Fitting a minibinder to an Lrp/AsnC family regulator

How does a small protein grip a surface that is part grease and part polar strand? Leucines call for close hydrophobic packing, while serines, arginines and exposed backbone call for well-aimed polar partners. That is the problem posed by this site on an Lrp/AsnC family transcriptional regulator from Rhodocyclales. All structures and binding effects here are inferred by computation, and none has been observed experimentally.

The target sequence: MKHLDDLDLTILELLQRDGRLSKSRLAEALGISEAACWRRVKRLEDEQYILGYQAIVNRAKLDLDVVAFVQVRLANHKGSEPKDFERAVVDEPRIMGAHNITGATDYLLHVVDRSLSSYGSFVSERLRQFPGVRSMNSFLMLRRIKYSRVLTKAMIRGEE

The starting 74-residue binder: SQALKNVIIALGVIAQKGAKGKIPADEVARLLKEAGVDSLSKDNKKGLRLIFKNDPRFDNLSEEAKQAVLDALQ

A model of the two together, with the target as the first chain:
């Protein structure tokens, strides 16, 4: 954060909440000119503080009714198997997220699918066939309570 | 559906009880029936069978208890 001032952090917070916020509305909120605002936004993008902008899509209205979190253990952590596994994960569009984590399991996957039978088939016929998979535990999401991607100014500054 | 959610929860309970000690097959059948397994669609039962067969949390169940799960999900 050595290169970010308060205006930069306010830009980051506002754009995370509404990425379609116009340059004029953003500049007004900051009390600066549109040209100055544009230069700050561009710098934040060029320096990769802002990685991009994406639509947030309503999964349930598109009949993607299953969300699962999958703990995966590999049989062997040497050789090419971890790289091959990770490549298979990257190439699989139903896997929305994948994390190499500490503890007894090697990876935590976030999977979205249309139906429970489709997900069950995906587990048995595709995930199980990924390189090096020894075991998998499926945790089906019953209800989503919170899902936020907003990094607040307070978080960045370490404030309570 | 609520029955699907209740059956998923019941399977989690069965796994936990199996890991801590043996759970009788008749208790497995009762838990699944009480959760509403008989009202699940064939599609949902198939999905749950495939998940169950591939999840090591159920490995410690007796063969009778495993069969009770599979029978309930037919």
């Amino acid at each position: 954060m050595k290169h970010l001032d308060d205006l930069d952090l306010t830009i980051l917070e506002l754009l995370q909440r509404d990425g379609r916020l116009s340059k004029s509305r953003l500049a007004e909120a900051l009390g600066i000119s549109e040209a100055a605002c544009w230069r700050r936004v561009k710098r934040l993008e060029d320096e990769q503080y802002i990685l991009g902008y994406q639509a947030i899509v309503n999964r349930a209205k598109l009949d993607l009714d299953v969300v699962a979190f999958v703990q995966v253990r590999l049989a062997n952590h040497k050789g090419s198997e971890p790289k091959d596994f990770e490549r298979a994960v990257v190439d699989e569009p139903r896997i929305m997220g994948a994390h190499n984590i500490t503890g007894a399991t090697d990876y935590l996957l976030h999977v979205v699918d249309r139906s429970l039978s489709s997900y069950g088939s995906f587990v048995s016929e595709r995930l199980r066939q990924f390189p090096g998979v020894r075991s998998m535990n499926s945790f089906l999401m019953l209800r989503r309570i919170k899902y936020s991607r907003v990094l607040t100014k307070a978080m960045i500054r370490g404030e309570e | 559906s609520q029955a699907l959610k209740n059956v998923i929860i019941a399977l989690g309970v069965i796994a936990q009880k199996g890991a801590k000690g043996k759970i009788p097959a008749d208790e497995v059948a009762r838990l699944l029936k009480e959760a509403g397994v008989d009202s699940l669609s064939k599609d949902n039962k198939k999905g749950l069978r495939l998940i169950f067969k591939n999840d090591p949390r159920f490995d410690n169940l007796s063969e009778e208890a495993k069969q009770a799960v599979l029978d309930a999900l037919q």

The binder's first helix lies against the target's Leu116, Leu140 and Leu142. Its third helix meets the target helix bearing Leu116, Tyr119 and Gly120, and the loop that follows runs beside the target strand at Asn137 and Ser138. Each round changes the binder and compares the result with the incumbent, the best design so far.

What happens if we change isoleucine 8 to tyrosine, in the first helix, and proline 56 to glutamate, in the loop?

Prediction: The pair is predicted to be beneficial, and this design becomes the incumbent. Pro56 only rested against the target's Asn137. Glu56 forms a salt bridge with the target's Arg73, hydrogen bonds to Ser135 and Asn137, and pairs its backbone with that of Met136, plausibly using the amide hydrogen that proline lacks. Tyr8 keeps the target's Leu140 but trades Leu142 for a hydrogen bond to the Ser138 backbone. This round alone cannot divide the credit.

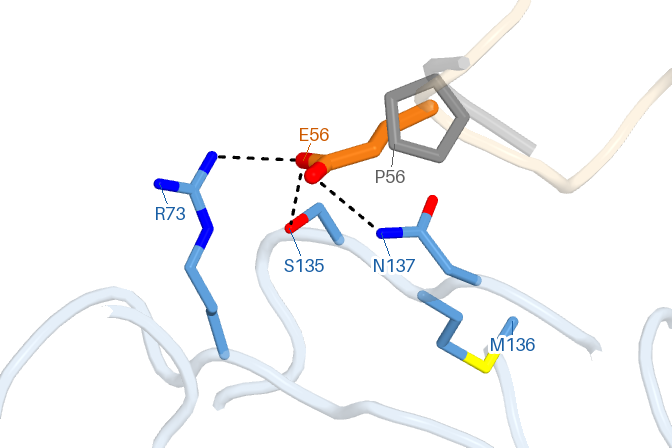
Proline 56 to glutamate, with the old side chain gray, the new one orange, and the target's Arg73, Ser135, Met136 and Asn137 blue. Here and below, any dashes link polar atoms that lie close in one sampled model; the text counts only contacts that most of the models share.

What about asparagine 44 to glutamine, in the third helix, with aspartate 55 to isoleucine, in the loop?

Prediction: The combination is predicted to be deleterious. Gln44 only grazes the target's Leu116, where Asn44 sat snugly. Ile55 touches the target's Met136 and Asn137 but cannot replace the aspartate's hydrogen bond to the Ser138 backbone. The binder's Arg57 loses its bond to that backbone too, and its Asn54 leaves the target's Val123, so the disturbance seems to spread.

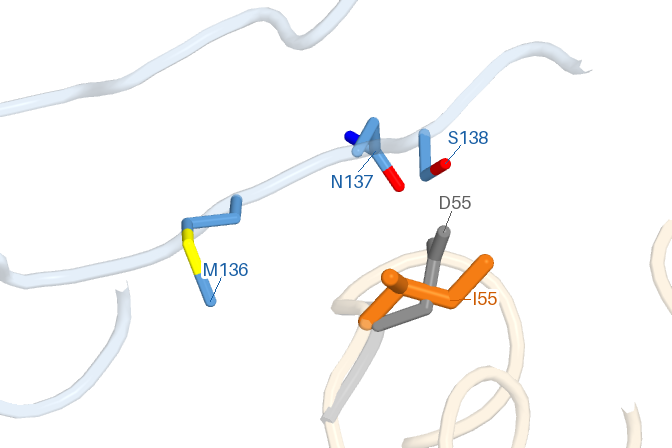
Aspartate 55 to isoleucine, beside the target's Met136, Asn137 and Ser138.

Suppose we change leucine 4 to methionine, in the first helix, and leucine 50 to phenylalanine, in the third?

Prediction: The effect is predicted to be strongly deleterious. Leu4 lay against the target's Leu116 and Leu50 against its Gly120. Both replacements are still hydrophobic, but no reliable bound arrangement emerges, so we have no new contacts with which to assign blame.

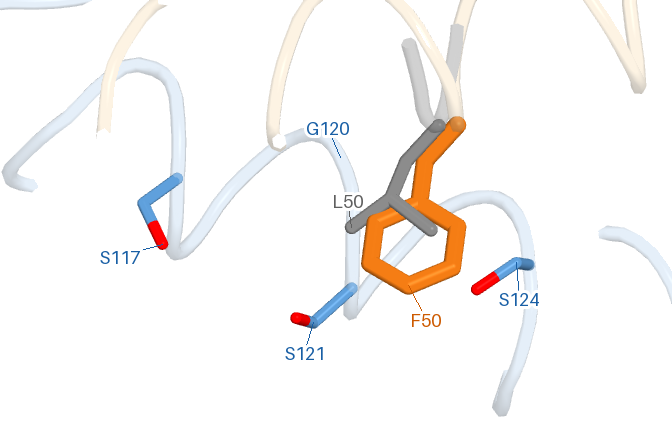
Leucine 50 to phenylalanine, near the target's Ser117, Gly120, Ser121 and Ser124.

How does the binder fare with tyrosine 8 to phenylalanine and leucine 50 to arginine?

Prediction: Together they are predicted to be deleterious. Phe8 stays on the target's Leu140 but has no hydroxyl to offer Ser138. Arg50 still covers the target's Gly120 and adds packing and a hydrogen bond at Ser121. One bond goes and another arrives, and the contacts do not reveal which change is costly.

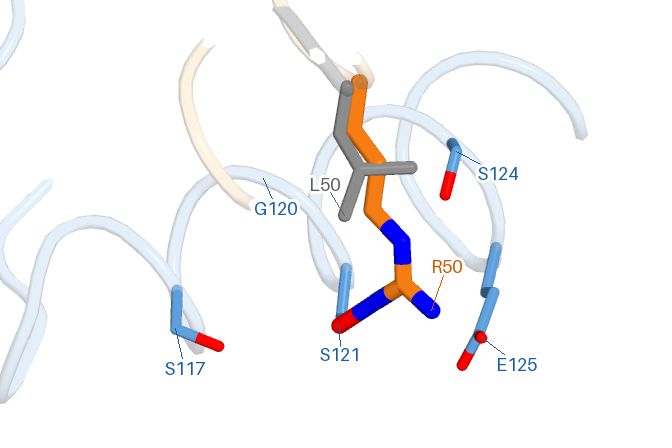
Leucine 50 to arginine, near the target's Ser117, Gly120, Ser121, Ser124 and Glu125.

What does isoleucine 51 to phenylalanine do on its own?

Prediction: It is predicted to be strongly deleterious. From the third helix, Ile51 fits among the target's Leu116, Tyr119 and Leu140. With phenylalanine, the binder cannot be placed with confidence. A reasonable inference is that this hydrophobic spot selects for shape, and a broad, rigid ring does not match it.

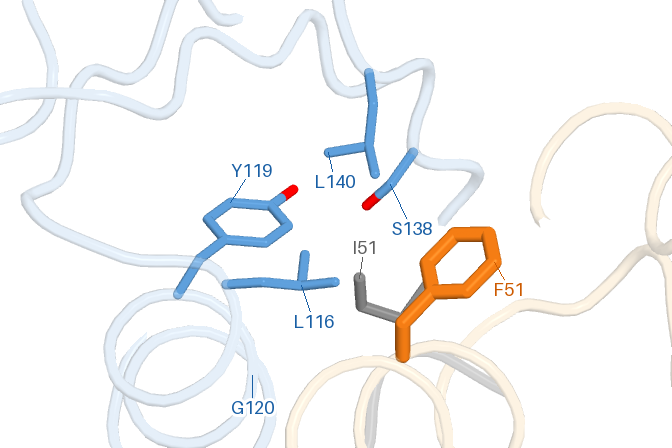
Isoleucine 51 to phenylalanine, among the target's Leu116, Tyr119, Gly120, Ser138 and Leu140.

And tyrosine 8 to leucine, together with aspartate 55 to arginine?

Prediction: A strongly deleterious effect is predicted. Both original residues hydrogen bonded to the backbone of the target's Ser138, and the variant yields no dependable complex. Replacing a short acid with a long base may disrupt the loop, but Leu8 could also contribute.

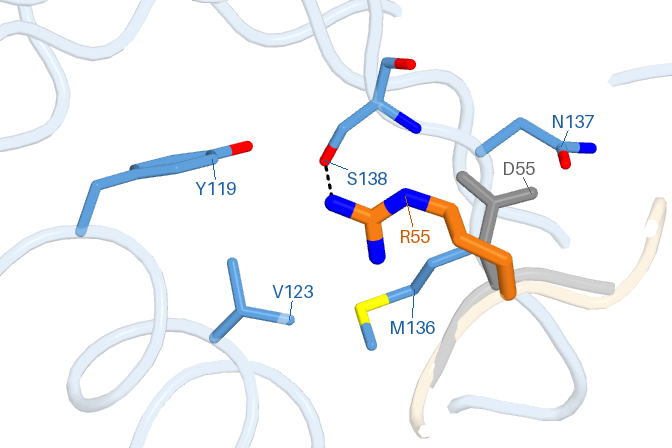
Aspartate 55 to arginine, near the target's Tyr119, Val123, Met136, Asn137 and Ser138.

Where do lysine 5 to arginine, in the first helix, and leucine 50 to threonine take us?

Prediction: These changes are predicted to be deleterious. Lys5 leaned on the target's Leu142 and Leu50 on its Gly120, and the new binder's position is uncertain. Arginine preserves the charge, while threonine is shorter, more polar and less suited to a helix than leucine, but no contacts are available to settle the cause.

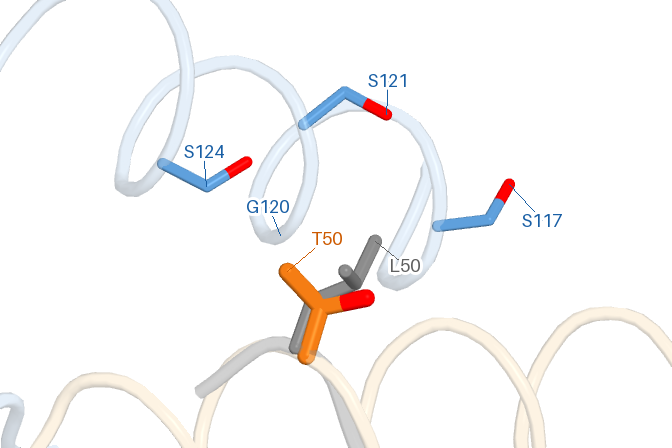
Leucine 50 to threonine, near the target's Ser117, Gly120, Ser121 and Ser124.

What follows from glycine 47 to aspartate and leucine 48 to tyrosine, neighbors in the third helix?

Prediction: The two are predicted to be strongly deleterious. Gly47 just skimmed the target's Leu116, Ser117 and Gly120, while Leu48 pressed on Leu116. No convincing complex is found. Adding bulk and charge where two helices approach closely may force them apart, though either change could be responsible.

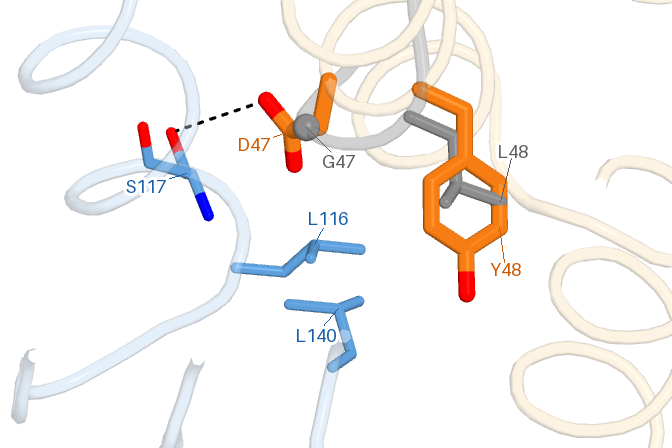
Glycine 47 to aspartate and leucine 48 to tyrosine, with the target's Leu116, Ser117 and Leu140.

What of asparagine 54 to phenylalanine, at the end of the third helix?

Prediction: This change is predicted to be deleterious. Asn54 sat against the target's Val123 and Ser124, whereas Phe54 keeps Ser124 and exchanges Val123 for Arg128. The ring apparently settles toward polar neighbors, where a small amide may be the better match.

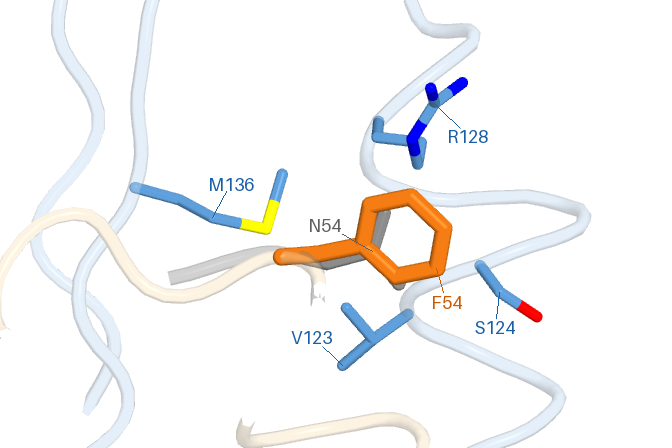
Asparagine 54 to phenylalanine, near the target's Val123, Ser124, Arg128 and Met136.

How about lysine 5 to alanine with leucine 50 to asparagine?

Prediction: The outcome is predicted to be deleterious. Ala5 still touches the target's Leu142 and Asn50 still touches its Gly120, so the partners alone explain little. Both replacements offer less hydrocarbon surface, which may make the same contacts worth less.

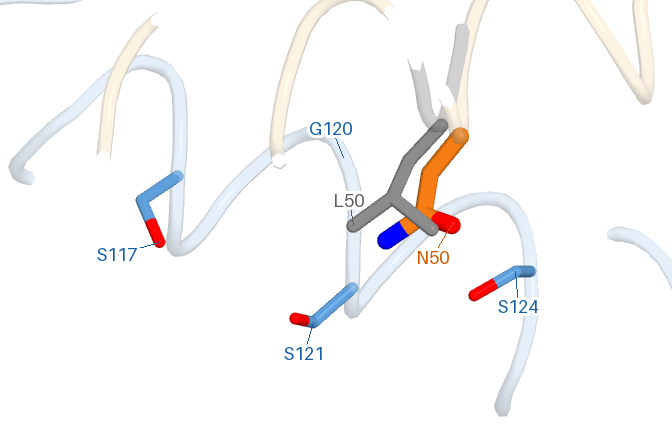
Leucine 50 to asparagine, near the target's Ser117, Gly120, Ser121 and Ser124.

What if we change isoleucine 51 to leucine and glutamate 56 to leucine?

Prediction: This pairing is predicted to be strongly deleterious. The binder finds no trustworthy placement. Leucine at 56 cannot form a salt bridge with the target's Arg73, and at 51 it shifts the branch point that faced the target's Leu116, Tyr119 and Leu140. The two costs cannot be separated.

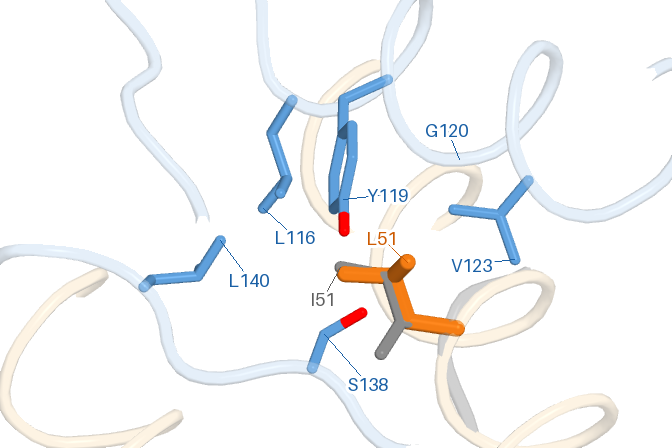
Isoleucine 51 to leucine, among the target's Leu116, Tyr119, Gly120, Val123, Ser138 and Leu140.

What comes of tyrosine 8 to phenylalanine with isoleucine 51 to methionine?

Prediction: The result is predicted to be deleterious. Phe8 again keeps the target's Leu140 and drops the Ser138 hydrogen bond. Met51 retains all three of isoleucine's partners, perhaps because a flexible chain can adapt. Since Phe8 comes with it, we cannot say whether methionine itself costs anything.

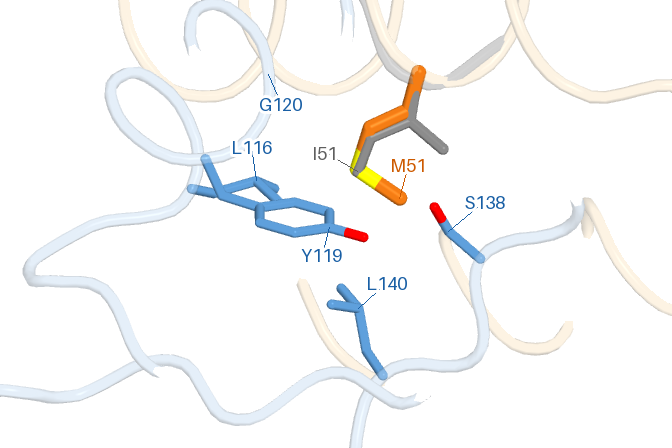
Isoleucine 51 to methionine, among the target's Leu116, Tyr119, Gly120, Ser138 and Leu140.

How does the loop respond to glutamate 56 to tyrosine and arginine 57 to histidine?

Prediction: The double change is predicted to be deleterious. Tyr56 preserves the backbone pairing with the target's Met136 but loses the Arg73 salt bridge and the hydrogen bonds to Ser135 and Asn137. His57 stays on the target's Asn137 and gains Phe139, yet loses the bond to the Ser138 backbone. Packing seems a poor substitute for polar pairing along this strand.

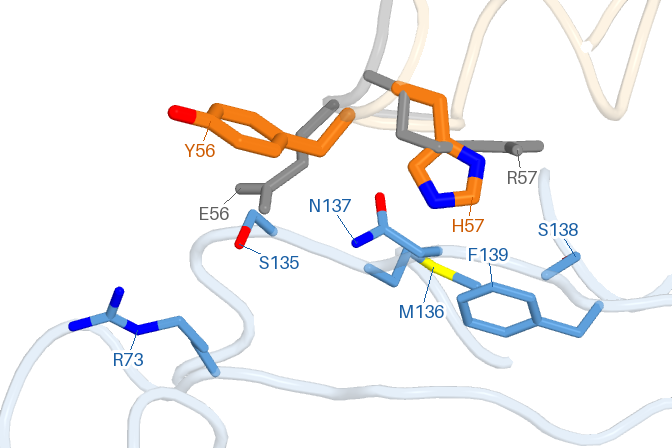
Glutamate 56 to tyrosine and arginine 57 to histidine, along the target's Arg73, Ser135, Met136, Asn137, Ser138 and Phe139.

What does leucine 50 to phenylalanine do by itself?

Prediction: Alone, it is predicted to be strongly deleterious. Again no reliable complex forms, so this change suffices to explain the third round, and Met4 remains unjudged. The target's Gly120 has no side chain, letting Leu50 come close to the helix backbone. A rigid ring may fit poorly where leucine, or even a flexible arginine, can lie.

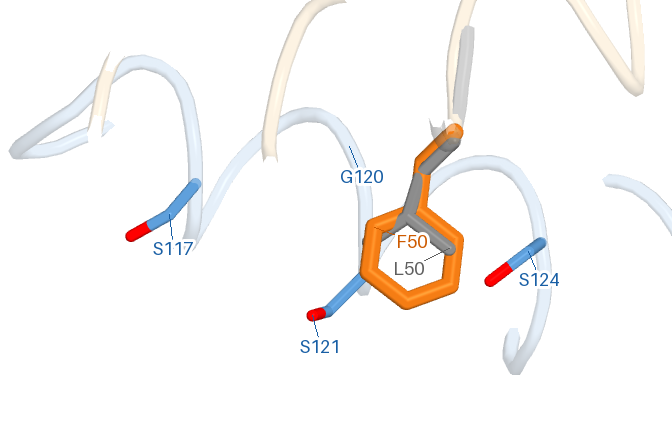
Leucine 50 to phenylalanine as a single change, near the target's Ser117, Gly120, Ser121 and Ser124.

What happens with tyrosine 8 to isoleucine, the residue that started there?

Prediction: It is predicted to be strongly beneficial, and this design takes over as incumbent. Ile8 gives up the hydrogen bond to the target's Ser138 but touches both Leu140 and Leu142. Spanning the two leucines appears to matter more, something neither tyrosine nor phenylalanine does. Glu56 is now the only difference from the start, so it earns the credit for the first round's predicted gain.

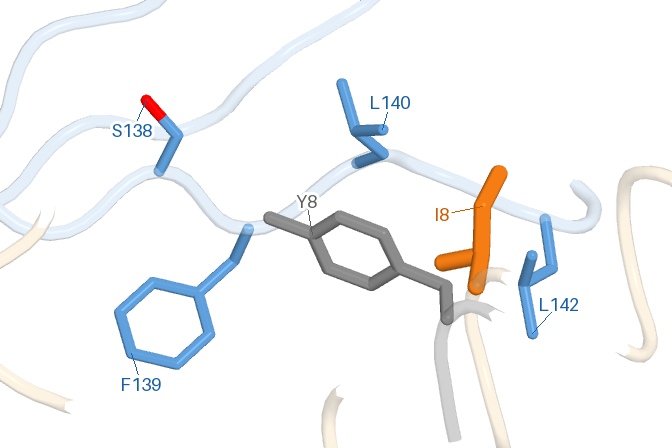
Tyrosine 8 to isoleucine, beside the target's Ser138, Phe139, Leu140 and Leu142.

And next door, isoleucine 9 to phenylalanine?

Prediction: That substitution is predicted to be deleterious. Ile9 rested on the target's Leu142, while Phe9 makes no lasting contact with the target. The larger side chain presumably cannot take up the same orientation.

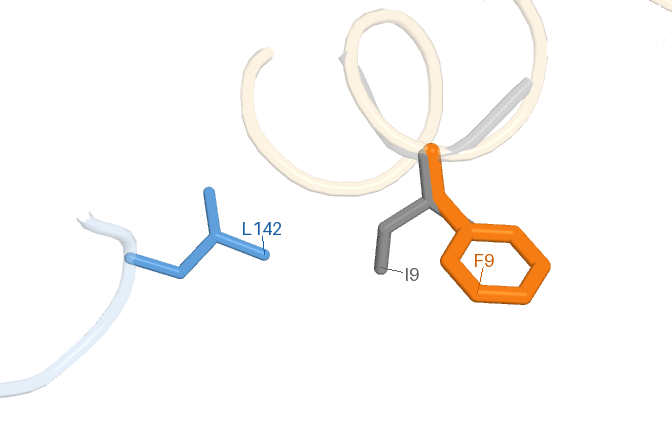
Isoleucine 9 to phenylalanine, with the target's Leu142.

What about glycine 18 to valine, in the first helix, and lysine 42 to glutamine, in the third?

Prediction: The pair is predicted to be beneficial, and both changes enter the incumbent. Neither position touches the target consistently, before or after, so contacts do not explain the gain. Replacing a flexible glycine might steady the helix, but that is conjecture, and neither change is tested alone.

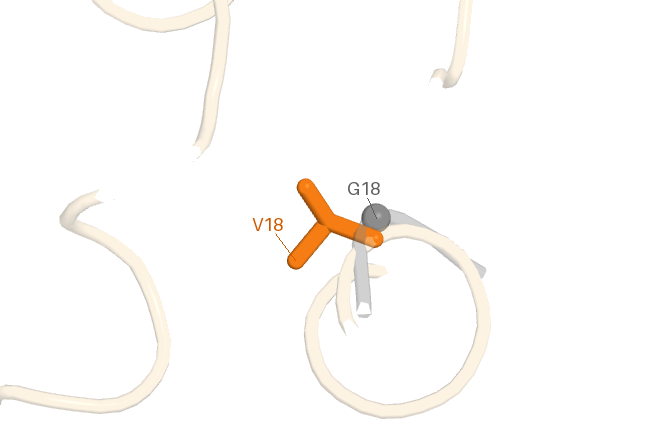
Glycine 18 to valine, with no target residue close enough to be drawn.

This is the best design overall, carrying glycine 18 to valine, lysine 42 to glutamine and proline 56 to glutamate. Together they are predicted to be strongly beneficial relative to the start, and the interface is modelled with confidence.

The final binder: SQALKNVIIALGVIAQKVAKGKIPADEVARLLKEAGVDSLSQDNKKGLRLIFKNDERFDNLSEEAKQAVLDALQ

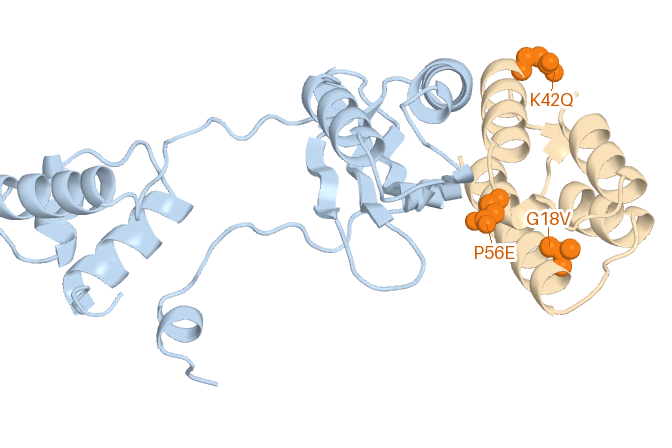
The final complex, with the target pale blue, the binder pale orange, and side chains that differ from the start as orange spheres.

So what does this target want? On its hydrophobic patch, the predictions favor aliphatic binder side chains: Ile51 among the target's Leu116, Tyr119 and Leu140, Ile8 across Leu140 and Leu142, and Ile9 on Leu142. Along the target helix they favor Leu50 over Gly120 and a small polar Asn54 by Val123 and Ser124. The binder's Leu4, Asn44 and Leu48 surround the target's Leu116, its Lys5 lies on Leu142, Gly47 leaves room, and Asp43 hydrogen bonds to Ser117, although none of these is tested alone.

Along the strand, the predictions favor a polar loop. Glu56 pairs with the target's Arg73 and the Met136 backbone, and, on evidence from paired changes only, Asp55 and Arg57 are worth keeping for their bonds to the Ser138 backbone. The predictions disfavor aromatic rings at binder positions 8, 9, 50, 51 and 54, stripping the loop of its polar partners, and buying a hydrogen bond at the price of good hydrophobic packing.